The surface this binder covers is a largely hydrophobic strand, flanked by helices and by loops that carry several charged side chains. It belongs to a bacterial 5-keto-2-deoxygluconokinase, of which our sequence may be just one domain.

Here is the target: MNAAVKRLDVICIGRVAVDLYAQQIGSRLEDVASFAKYLGGSSGNVAFGTAIQGLKSAMLARVGDEHNGRFLRETLNRAGVDTEYLITDKSRLTALVMLGIKDQETFPLIFYRDNCADMALNA

And here is the starting design, an 81-residue minibinder: SVKKRPLKPPKNGKASIKYIKKPNLTREEAIKIAQKIMKKYGDDRNVSIVIDDDGNVVIIYVVDDDGYVVEIYIFGDDDDV

A model of the two together, with the target as the first chain:
Amino acid sequence: MNAAVKRLDVICIGRVAVDLYAQQIGSRLEDVASFAKYLGGSSGNVAFGTAIQGLKSAMLARVGDEHNGRFLRETLNRAGVDTEYLITDKSRLTALVMLGIKDQETFPLIFYRDNCADMALNA
Amino acid sequence: SVKKRPLKPPKNGKASIKYIKKPNLTREEAIKIAQKIMKKYGDDRNVSIVIDDDGNVVIIYVVDDDGYVVEIYIFGDDDDV
């Protein structure tokens, strides 16, 4: 018999990235000195959330072959997300998003996504 | 004490709902459909494929980059749609 197809409740398809959240709330992004690192991307957050709630979730995406790609895979695995569909792209880096909180209406964002693994999912 | 960014309801309280007569959609077929949907939007759309206890795909959710559900595809036969 061939290996059985794993039972899944949800397959999430989309982008995953590393979110770097500014730790100095109220500062301009130019003045921020430190960042907290989290799994980001709305698809990644859905996969994480569904797995924590007890569903058998999988993430179909691409990550880079470096420390941030490993961080994303390990973070998803710890939450119970099936990462069999998460592809390691050996030629592209994992995407990053830097996020600030200046005030209630100002949330600066910088996307480091050019030629990154998450963008290759649609190519 | 770490709070996750909450999922957002559909903008204006509504998402587009599409009923598709395909009662035995497999996960492989659904992945191909999802990839076509993502190409249609050409950017940061996300897709969630929901599978029932029998292994059939029953729902595809399309979510924008801000976390809002914008489209829902419901798969089944005439009794389910």
């Amino acid at each position: 018999m061939n290996a059985a197809v794993k039972r899944l409740d949800v397959i999430c398809i989309g982008r995953v990235a590393v979110d770097l959240y500014a730790q100095q709330i109220g500062s301009r992004l130019e003045d921020v000195a430190s960042f907290a690192k989290y799994l980001g991307g709305s698809s990644g957050n859905v996969a994480f959330g569904t797995a924590i709630q007890g569903l058998k979730s999988a993430m179909l995406a691409r990550v880079g072959d470096e420390h941030n790609g490993r961080f994303l895979r390990e973070t998803l695995n710890r939450a119970g997300v099936d990462t069999e569909y998460l592809i390691t792209d050996k030629s592209r880096l994992t995407a990053l998003v830097m996020l600030g909180i200046k005030d209630q209406e100002t949330f600066p964002l910088i996307f480091y996504r050019d030629n990154c693994a998450d963008m290759a999912l649609n190519a | 004490s770490v709070k996750k960014r909450p999922l957002k309801p559909p903008k204006n309280g509504k998402a587009s709902i599409k009923y598709i007569k395909k009662p035995n959609l497999t996960r492989e077929e659904a992945i191909k459909i999802a990839q076509k949907i993502m190409k249609k939007y050409g950017d940061d759309r996300n897709v969630s494929i929901v599978i029932d206890d029998d292994g059939n795909v029953v729902i595809i959710y399309v979510v924008d980059d801000d976390g809002y559900v914008v489209e829902i595809y419901i798969f089944g036969d005439d009794d389910d749609v």

However plausible they look, the structures and binding effects we discuss are all computed, and none is measured.

The binder lays its second strand alongside the target's, with V47, I49 and I51 making backbone hydrogen bonds to target I13, I11 and D9. Its first helix adds R27, I31 and M38 against the neighboring hydrophobic side chains. Each trial edits the best design so far, initially this one.

## Trial 1: Position 46

We begin with N to W at position 46, in the second strand. The asparagine hydrogen-bonds to target S42 and the backbone of R15, and rests against S43. The edit seems to diminish predicted affinity, and we leave it behind. The variant cannot be placed reliably, but a bulky ring is plausibly a poor substitute for a small amide among these polar partners.

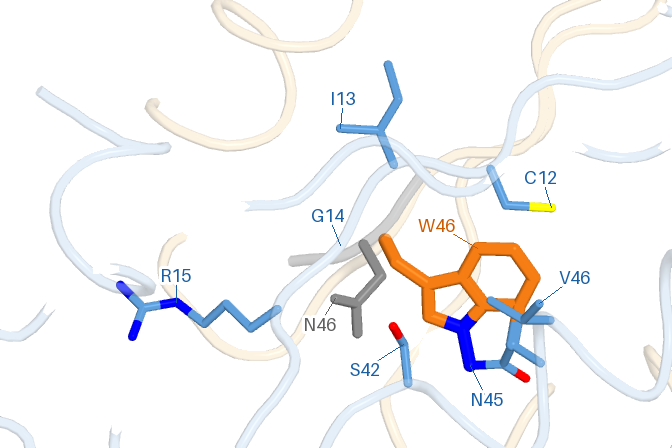
N to W at position 46 near target R15, S42 and V46, with the old side chain gray, the new one orange and target residues blue. In every panel, a dashed line is a polar contact in that particular model; the description keeps to bonds found in a majority of the models.

## Trial 2: Positions 43, 51 and 53

Next come D to N at position 43, I to Y at 51 and D to W at 53. In the binder's loops, D43 bonds through its backbone to target R15, and D53 forms a salt bridge with target R7. On the strand, I51 lies against target L8 and I11. Looking at this trio, the predicted binding verdict is unfavorable. No dependable pose emerges, so the removed salt bridge is only one suspect.

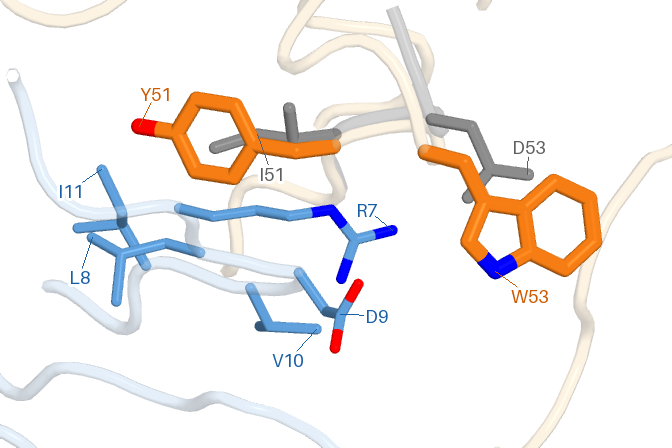
D to W at position 53 and I to Y at 51, laid onto the earlier pose beside target R7 through I11.

## Trial 3: Position 64

Now take D to E at position 64, a loop residue that grazes target S42. After this edit, the binder is predicted to hold the target more loosely than the best design so far does. The side chain keeps its charge and grows by one carbon; with the binding geometry uncertain, contacts offer no explanation.

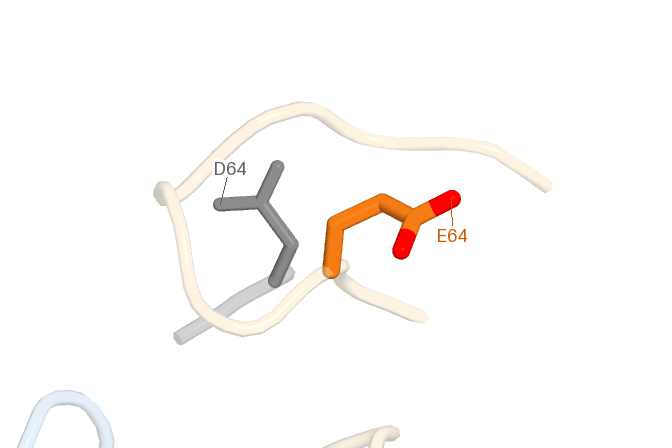
D to E at position 64, with no target residue close enough to draw.

## Trial 4: Position 51

Here we try I to S at position 51, where isoleucine meets target L8 and I11 and pairs with the backbone of D9. Owing to this edit, the modelled complex weakens. We get no trustworthy pose, though serine is probably too small and polar to cover those hydrophobic neighbors.

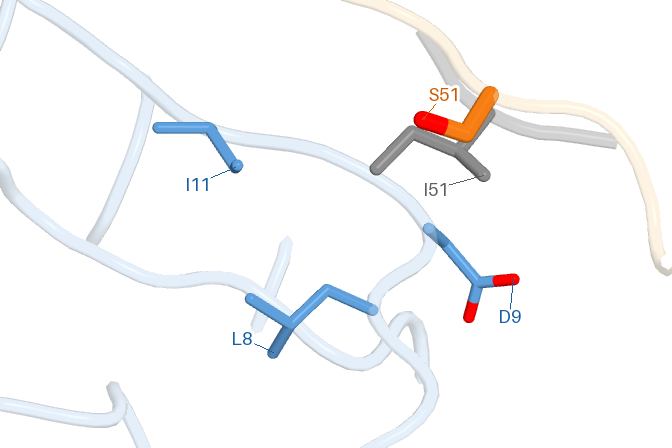
I to S at position 51, beside target L8, D9 and I11.

## Trial 5: Positions 35 and 63

Still on the starting design, we change Q to L at position 35, in the first helix, and V to F at 63, in the third strand. Neither old residue touches the target consistently. The variant is expected to bind more strongly, and both edits carry forward.

L35 now reaches target L121, while F63 finds no lasting partner in this structure. Binder D53 also comes near the like-charged target D9. Extending the helix's hydrophobic face could explain the gain, but we cannot separate the two edits.

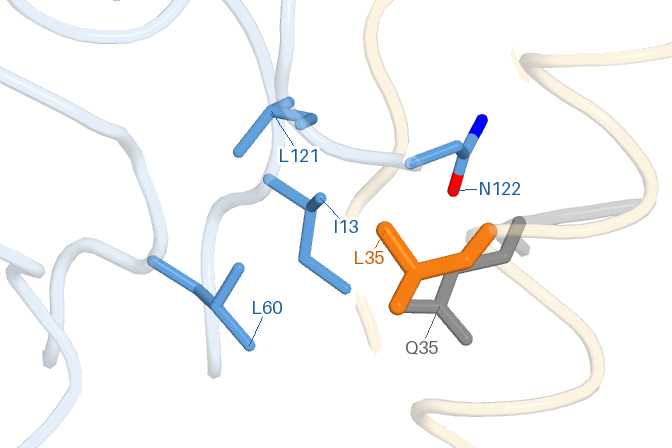
Q to L at position 35, with target I13, L60, L121 and N122.

## Trial 6: Position 48

Consider S to W at position 48, where the second strand's serine only brushes target V10, I11 and C12. It would seem that this leaves predicted affinity higher, so the tryptophan is carried forward. Its ring lies across target V10, C12 and V46, presumably burying hydrophobic surface that serine leaves open in this design.

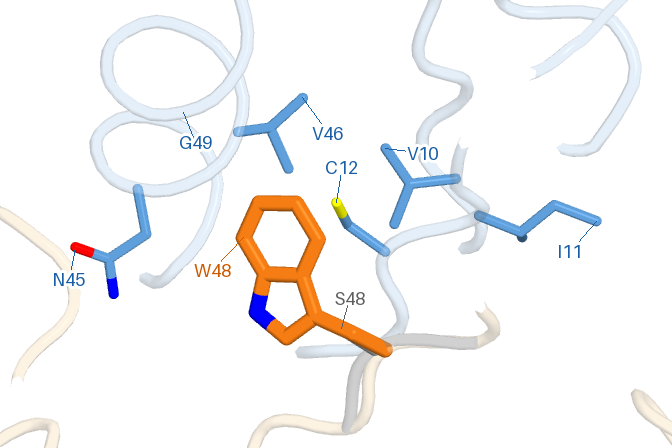
S to W at position 48, near target V10, C12 and V46.

## Trial 7: Positions 35, 45 and 50

This trial combines L to I at position 35, R to K at 45 and V to I at 50. The backbone of L35 currently bonds to target N122. Loop residue R45 skims target I13 and G14, and strand residue V50 skims target D9. Together the edits seem to diminish computed affinity, and none is kept.

I50 gains contact with target V10, but I35 and K45 hardly engage, and binder D43 loses its bonds to target N122. Those losses may outweigh the added packing, whichever edit causes them.

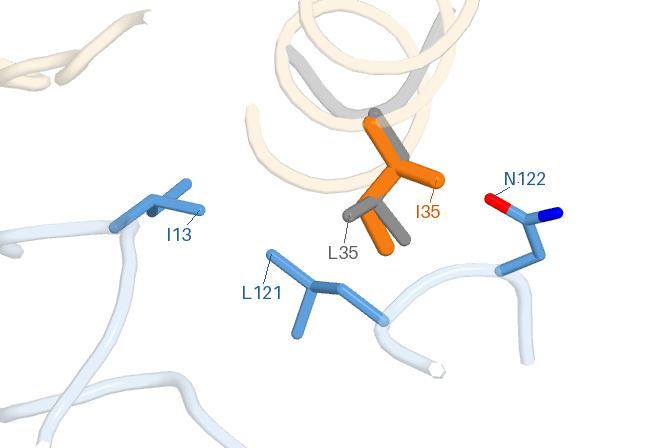
L to I at position 35, with target I13, L121 and N122.

## Trial 8: Position 5

We move to the binder's opening loop for R to L at position 5. The arginine makes only glancing contact with target N45. The computed verdict on binding is favorable, and leucine joins the best design so far.

L5 settles against target L55. Nearby, binder K3 also meets that leucine and forms a salt bridge with target D9, so the benefit may come from seating the whole loop.

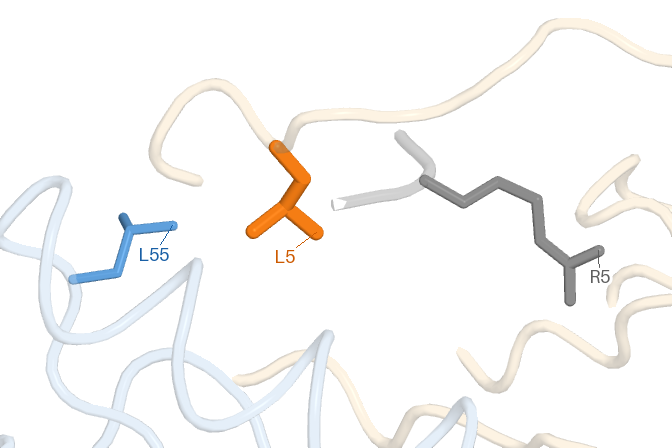
R to L at position 5 beside target L55, with the old binder laid onto the new pose.

## Trial 9: Position 48

Now we make W to S at position 48, removing the ring that covers target V10, C12 and V46. After this edit, the modelled binder holds on far more loosely than the best design so far, which keeps its tryptophan.

Serine scarcely reaches that patch, and binder K39 and D43 lose contacts around target L121 and N122. With these surrounding residues, the ring apparently supports more than its own corner of the interface.

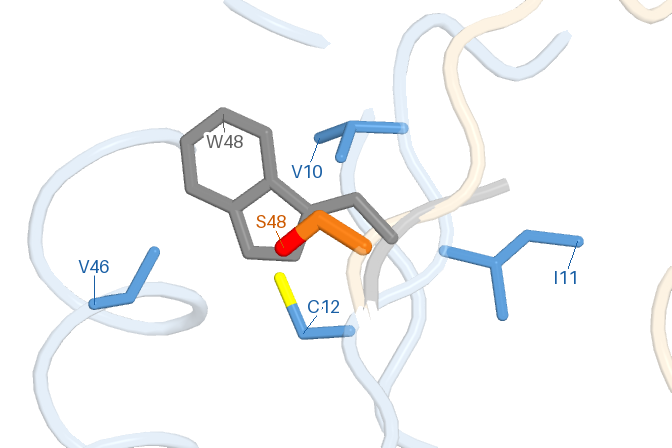
W to S at position 48, with target V10, I11, C12 and V46.

## Trial 10: Positions 3, 5 and 43

Three loop edits come together: K to A at position 3, L to I at 5 and D to L at 43. K3 pairs with target D9, both K3 and L5 touch target L55, and D43 hydrogen-bonds to target L121 and N122. Owing to these edits, the complex is predicted to weaken greatly, and we drop them.

Neither A3 nor I5 stays in contact, and L43 rests on target M119. Giving up attachments in two separate loops is the likely cost, though each edit's share is unknown.

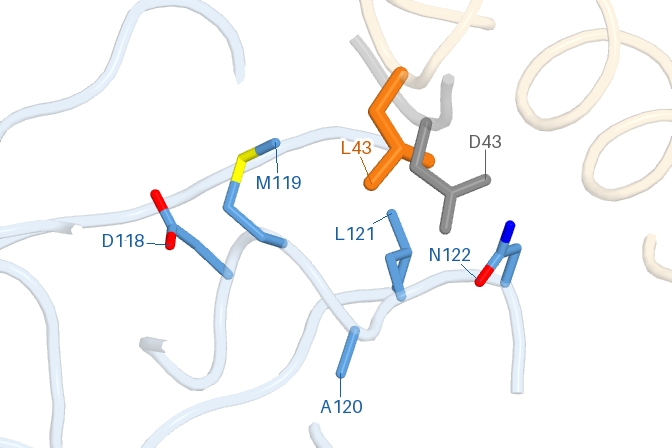
D to L at position 43, beside target D118 through N122.

## Trial 11: Position 45

What about R to V at position 45, where arginine lightly touches target I13 and G14? This variant probably binds less strongly, according to the prediction, and is set aside. Valine has no persistent partner. Binder W48 gains contact with target T50, while binder K3 loses its salt bridge to target D9. The effect may be indirect, since the local contacts do not explain it.

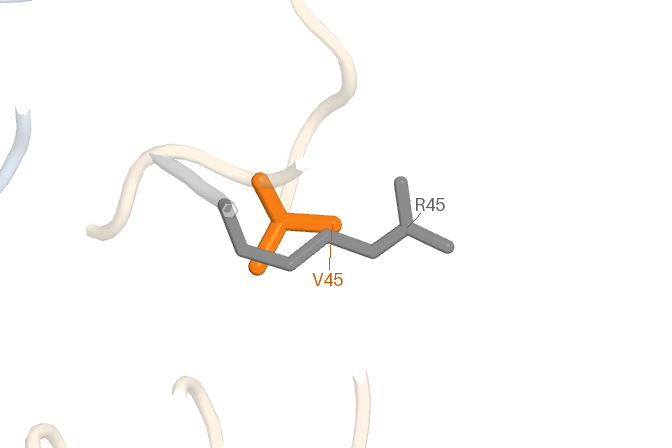
R to V at position 45, with no target residue near enough to show.

## Trial 12: Positions 35, 38 and 46

We next change L to V at position 35, M to Q at 38 and N to Y at 46. L35 bonds through its backbone to target N122, M38 covers target I13 and L121, and N46 engages target S42 and S43. It would seem that the combination leaves computed affinity lower, so it goes no further.

V35 touches target N122 and A123, Q38 meets target G14, and Y46 lies against target S42, S43 and V46 without the former hydrogen bond. Losing either that bond or methionine's hydrophobic cover could matter.

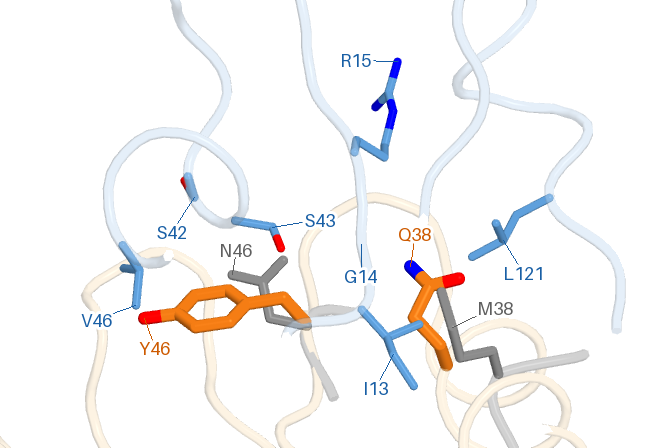
N to Y at position 46 and M to Q at 38, near target I13, G14, S42, S43, V46 and L121.

## Trial 13: Positions 3, 31 and 35

Here the edits are K to M at position 3, I to N at 31 and L to F at 35. K3 contacts target D9 and L55, helix residue I31 sits against target L60 and Y85, and L35 bonds to target N122. The set seems to diminish predicted affinity sharply and is discarded.

Without a reliable pose, we can only reason from chemistry: methionine cannot form the salt bridge, asparagine brings polarity to a hydrophobic patch, and phenylalanine may crowd its neighbors.

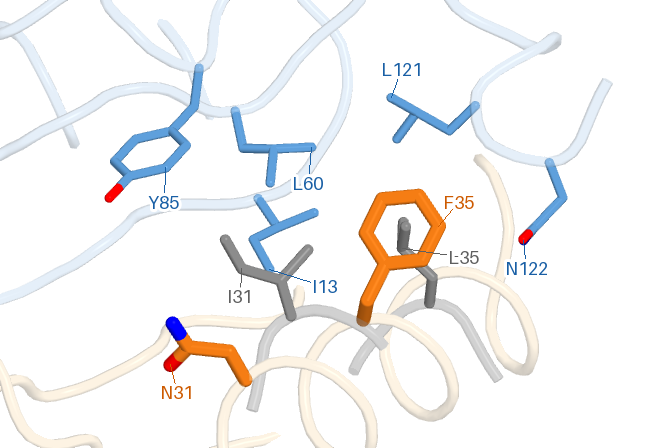
L to F at position 35 and I to N at 31, laid onto the earlier pose near target I13, L60, Y85 and L121.

## Trial 14: Position 51

Now we take I to Y at position 51 by itself, replacing the side chain that rests on target L8 and I11. Looking at this edit, the modelled binding verdict is unfavorable, and isoleucine stays.

Tyrosine keeps those partners and the backbone bond to target D9, and also leans on that aspartate. Farther away, contacts with target L121 and N122 are lost. Perhaps its hydroxyl is awkward to accommodate on this mostly nonpolar surface.

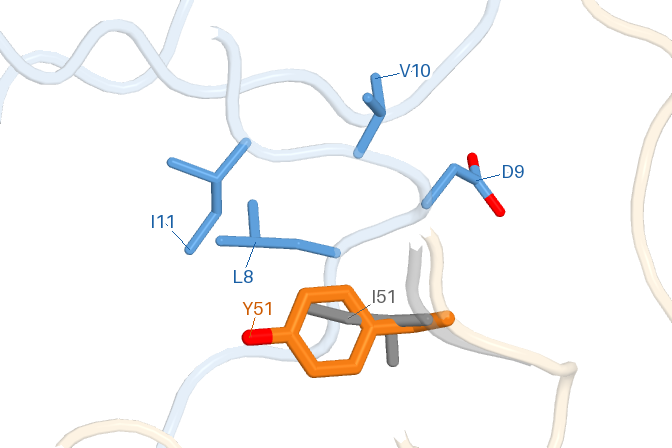
I to Y at position 51, with target L8, D9, V10 and I11.

## Trial 15: Position 51

At the same site over target L8 and I11, we try I to F at position 51. After this edit, the binder is expected to hold on about as tightly as the best design so far, which remains unchanged.

Phenylalanine spans target L8 through I11 and preserves the backbone pairing. A ring evidently fits, which suggests that tyrosine's difficulty lies in its hydroxyl.

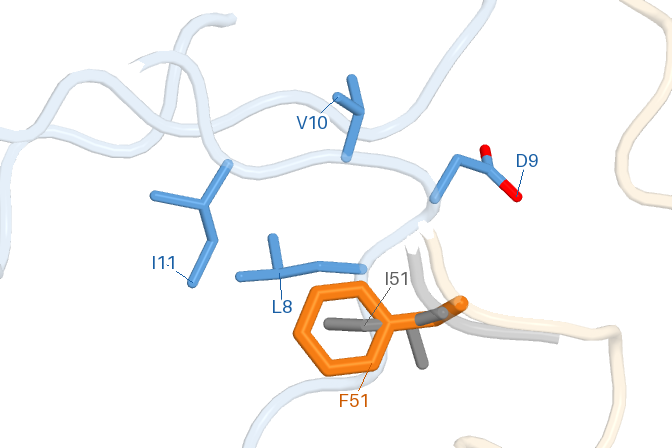
I to F at position 51, with target L8, D9, V10 and I11.

## Trial 16: Position 27

Turn to the first helix, with R to W at position 27. Arginine hydrogen-bonds to the backbone of target K6 and lies along L8. Owing to this edit, the computed complex weakens substantially, so we keep arginine.

Tryptophan touches target L8, I11 and Y85, but the hydrogen bond is gone. Binder I31 also loses target Y85, and binder K3 loses its salt bridge. The site appears to prefer a flexible chain with a hydrogen-bonding tip.

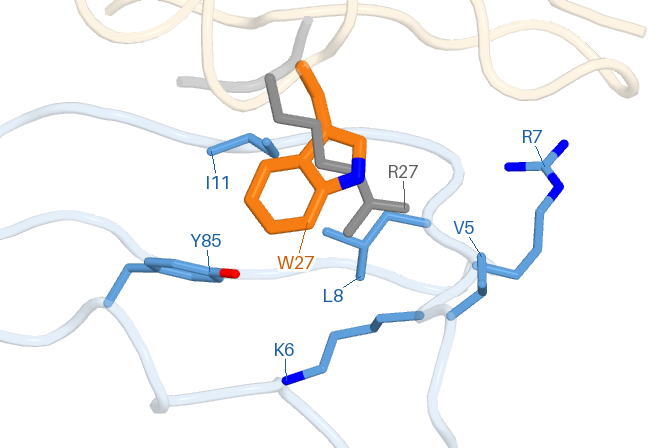
R to W at position 27, near target K6, L8, I11 and Y85.

## Trial 17: Positions 45, 48 and 51

We now combine R to V at position 45, W to S at 48 and I to F at 51. R45 grazes target I13 and G14, W48 covers target V10, C12 and V46, and I51 meets target L8 and I11. The variant is predicted to bind more strongly, and all three edits carry forward.

F51 rests on target L8, D9 and I11, while V45 and S48 make only faint contact. Binder P6 now reaches target V46, and binder R27 hydrogen-bonds to target Y85, although bonds to target L121 and N122 disappear.

Individually, these edits are predicted to be worse, far worse and neutral. Perhaps P6 partly replaces the tryptophan's packing, but the contacts do not fully explain the reversal.

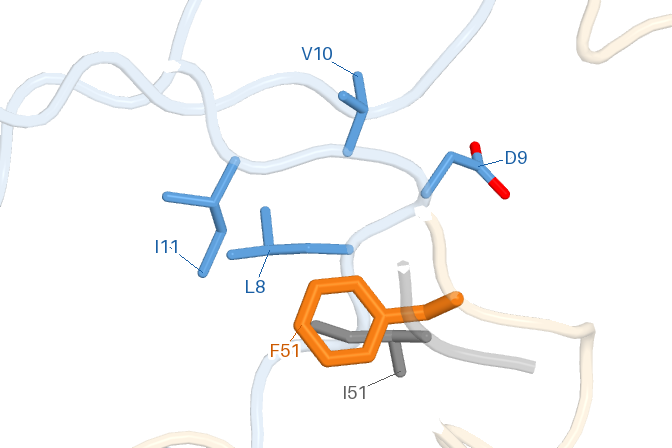
I to F at position 51, beside target L8 through I11.

## Trial 18: Positions 5, 49 and 52

Take L to R at position 5, I to Q at 49 and D to F at 52. L5 now just brushes target V10 and T50. In the second strand, I49 pairs with the backbone of target I11, and D52 skims target R7. It would seem that these edits leave predicted affinity much lower, and none is retained.

The binder shifts, with F52 pairing to target D9 and S48 to target I13. Q49 meets target V10 and C12, R5 has no stable contact, and N46 loses its bond to target R15. The strand appears to slip by one residue, disturbing the contacts around it.

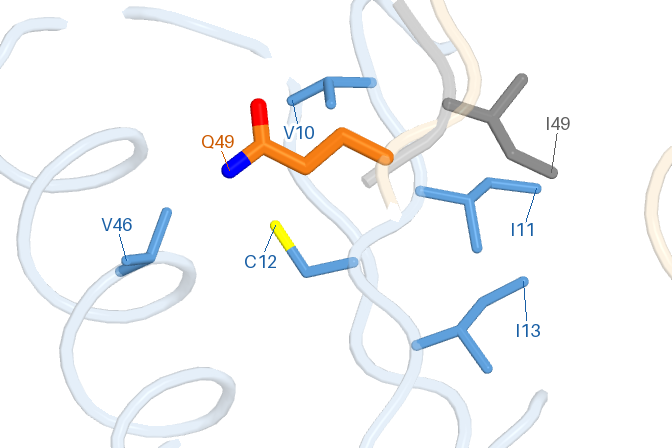
I to Q at position 49, with target V10 through I13 and V46.

## What this target wants from a binder

The best design overall comes from trial 17 and is predicted to bind far better than the start. It differs by having L5, L35, V45, F51 and F63.

Its sequence is: SVKKLPLKPPKNGKASIKYIKKPNLTREEAIKIALKIMKKYGDDVNVSIVFDDDGNVVIIYVFDDDGYVVEIYIFGDDDDV

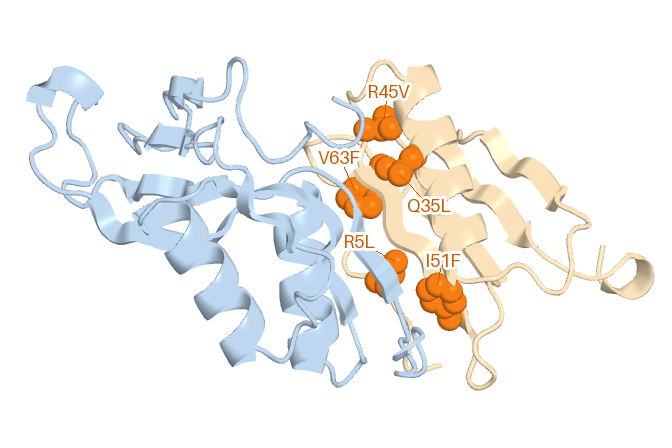
The whole final complex, with the target pale blue, the binder pale orange and side chains that differ from the start as orange spheres.

The predictions favor a strand held in register, with binder positions 47, 49 and 51 paired to target I13, I11 and D9. Position 51 suits isoleucine or phenylalanine over serine or tyrosine, and position 46 suits a small hydrogen-bonding asparagine.

On the helix, they favor arginine at 27, bonding to target K6 and Y85. Hydrophobic I31, L35 and M38 cover the target's patch around I13, L60 and L121, though their support comes from grouped edits. At the edges of the final model, binder K3 pairs with target D9, binder D65 with target R15 and R113, and binder P6 and F63 both cover target V46.

The predictions discourage polar replacements on the hydrophobic face and bulky rings in place of the hydrogen-bonding residues at 27 and 46. They also favor judging edits in combination: tryptophan at 48 matters greatly in one setting, yet serine serves in the best design, alongside V45 and F51.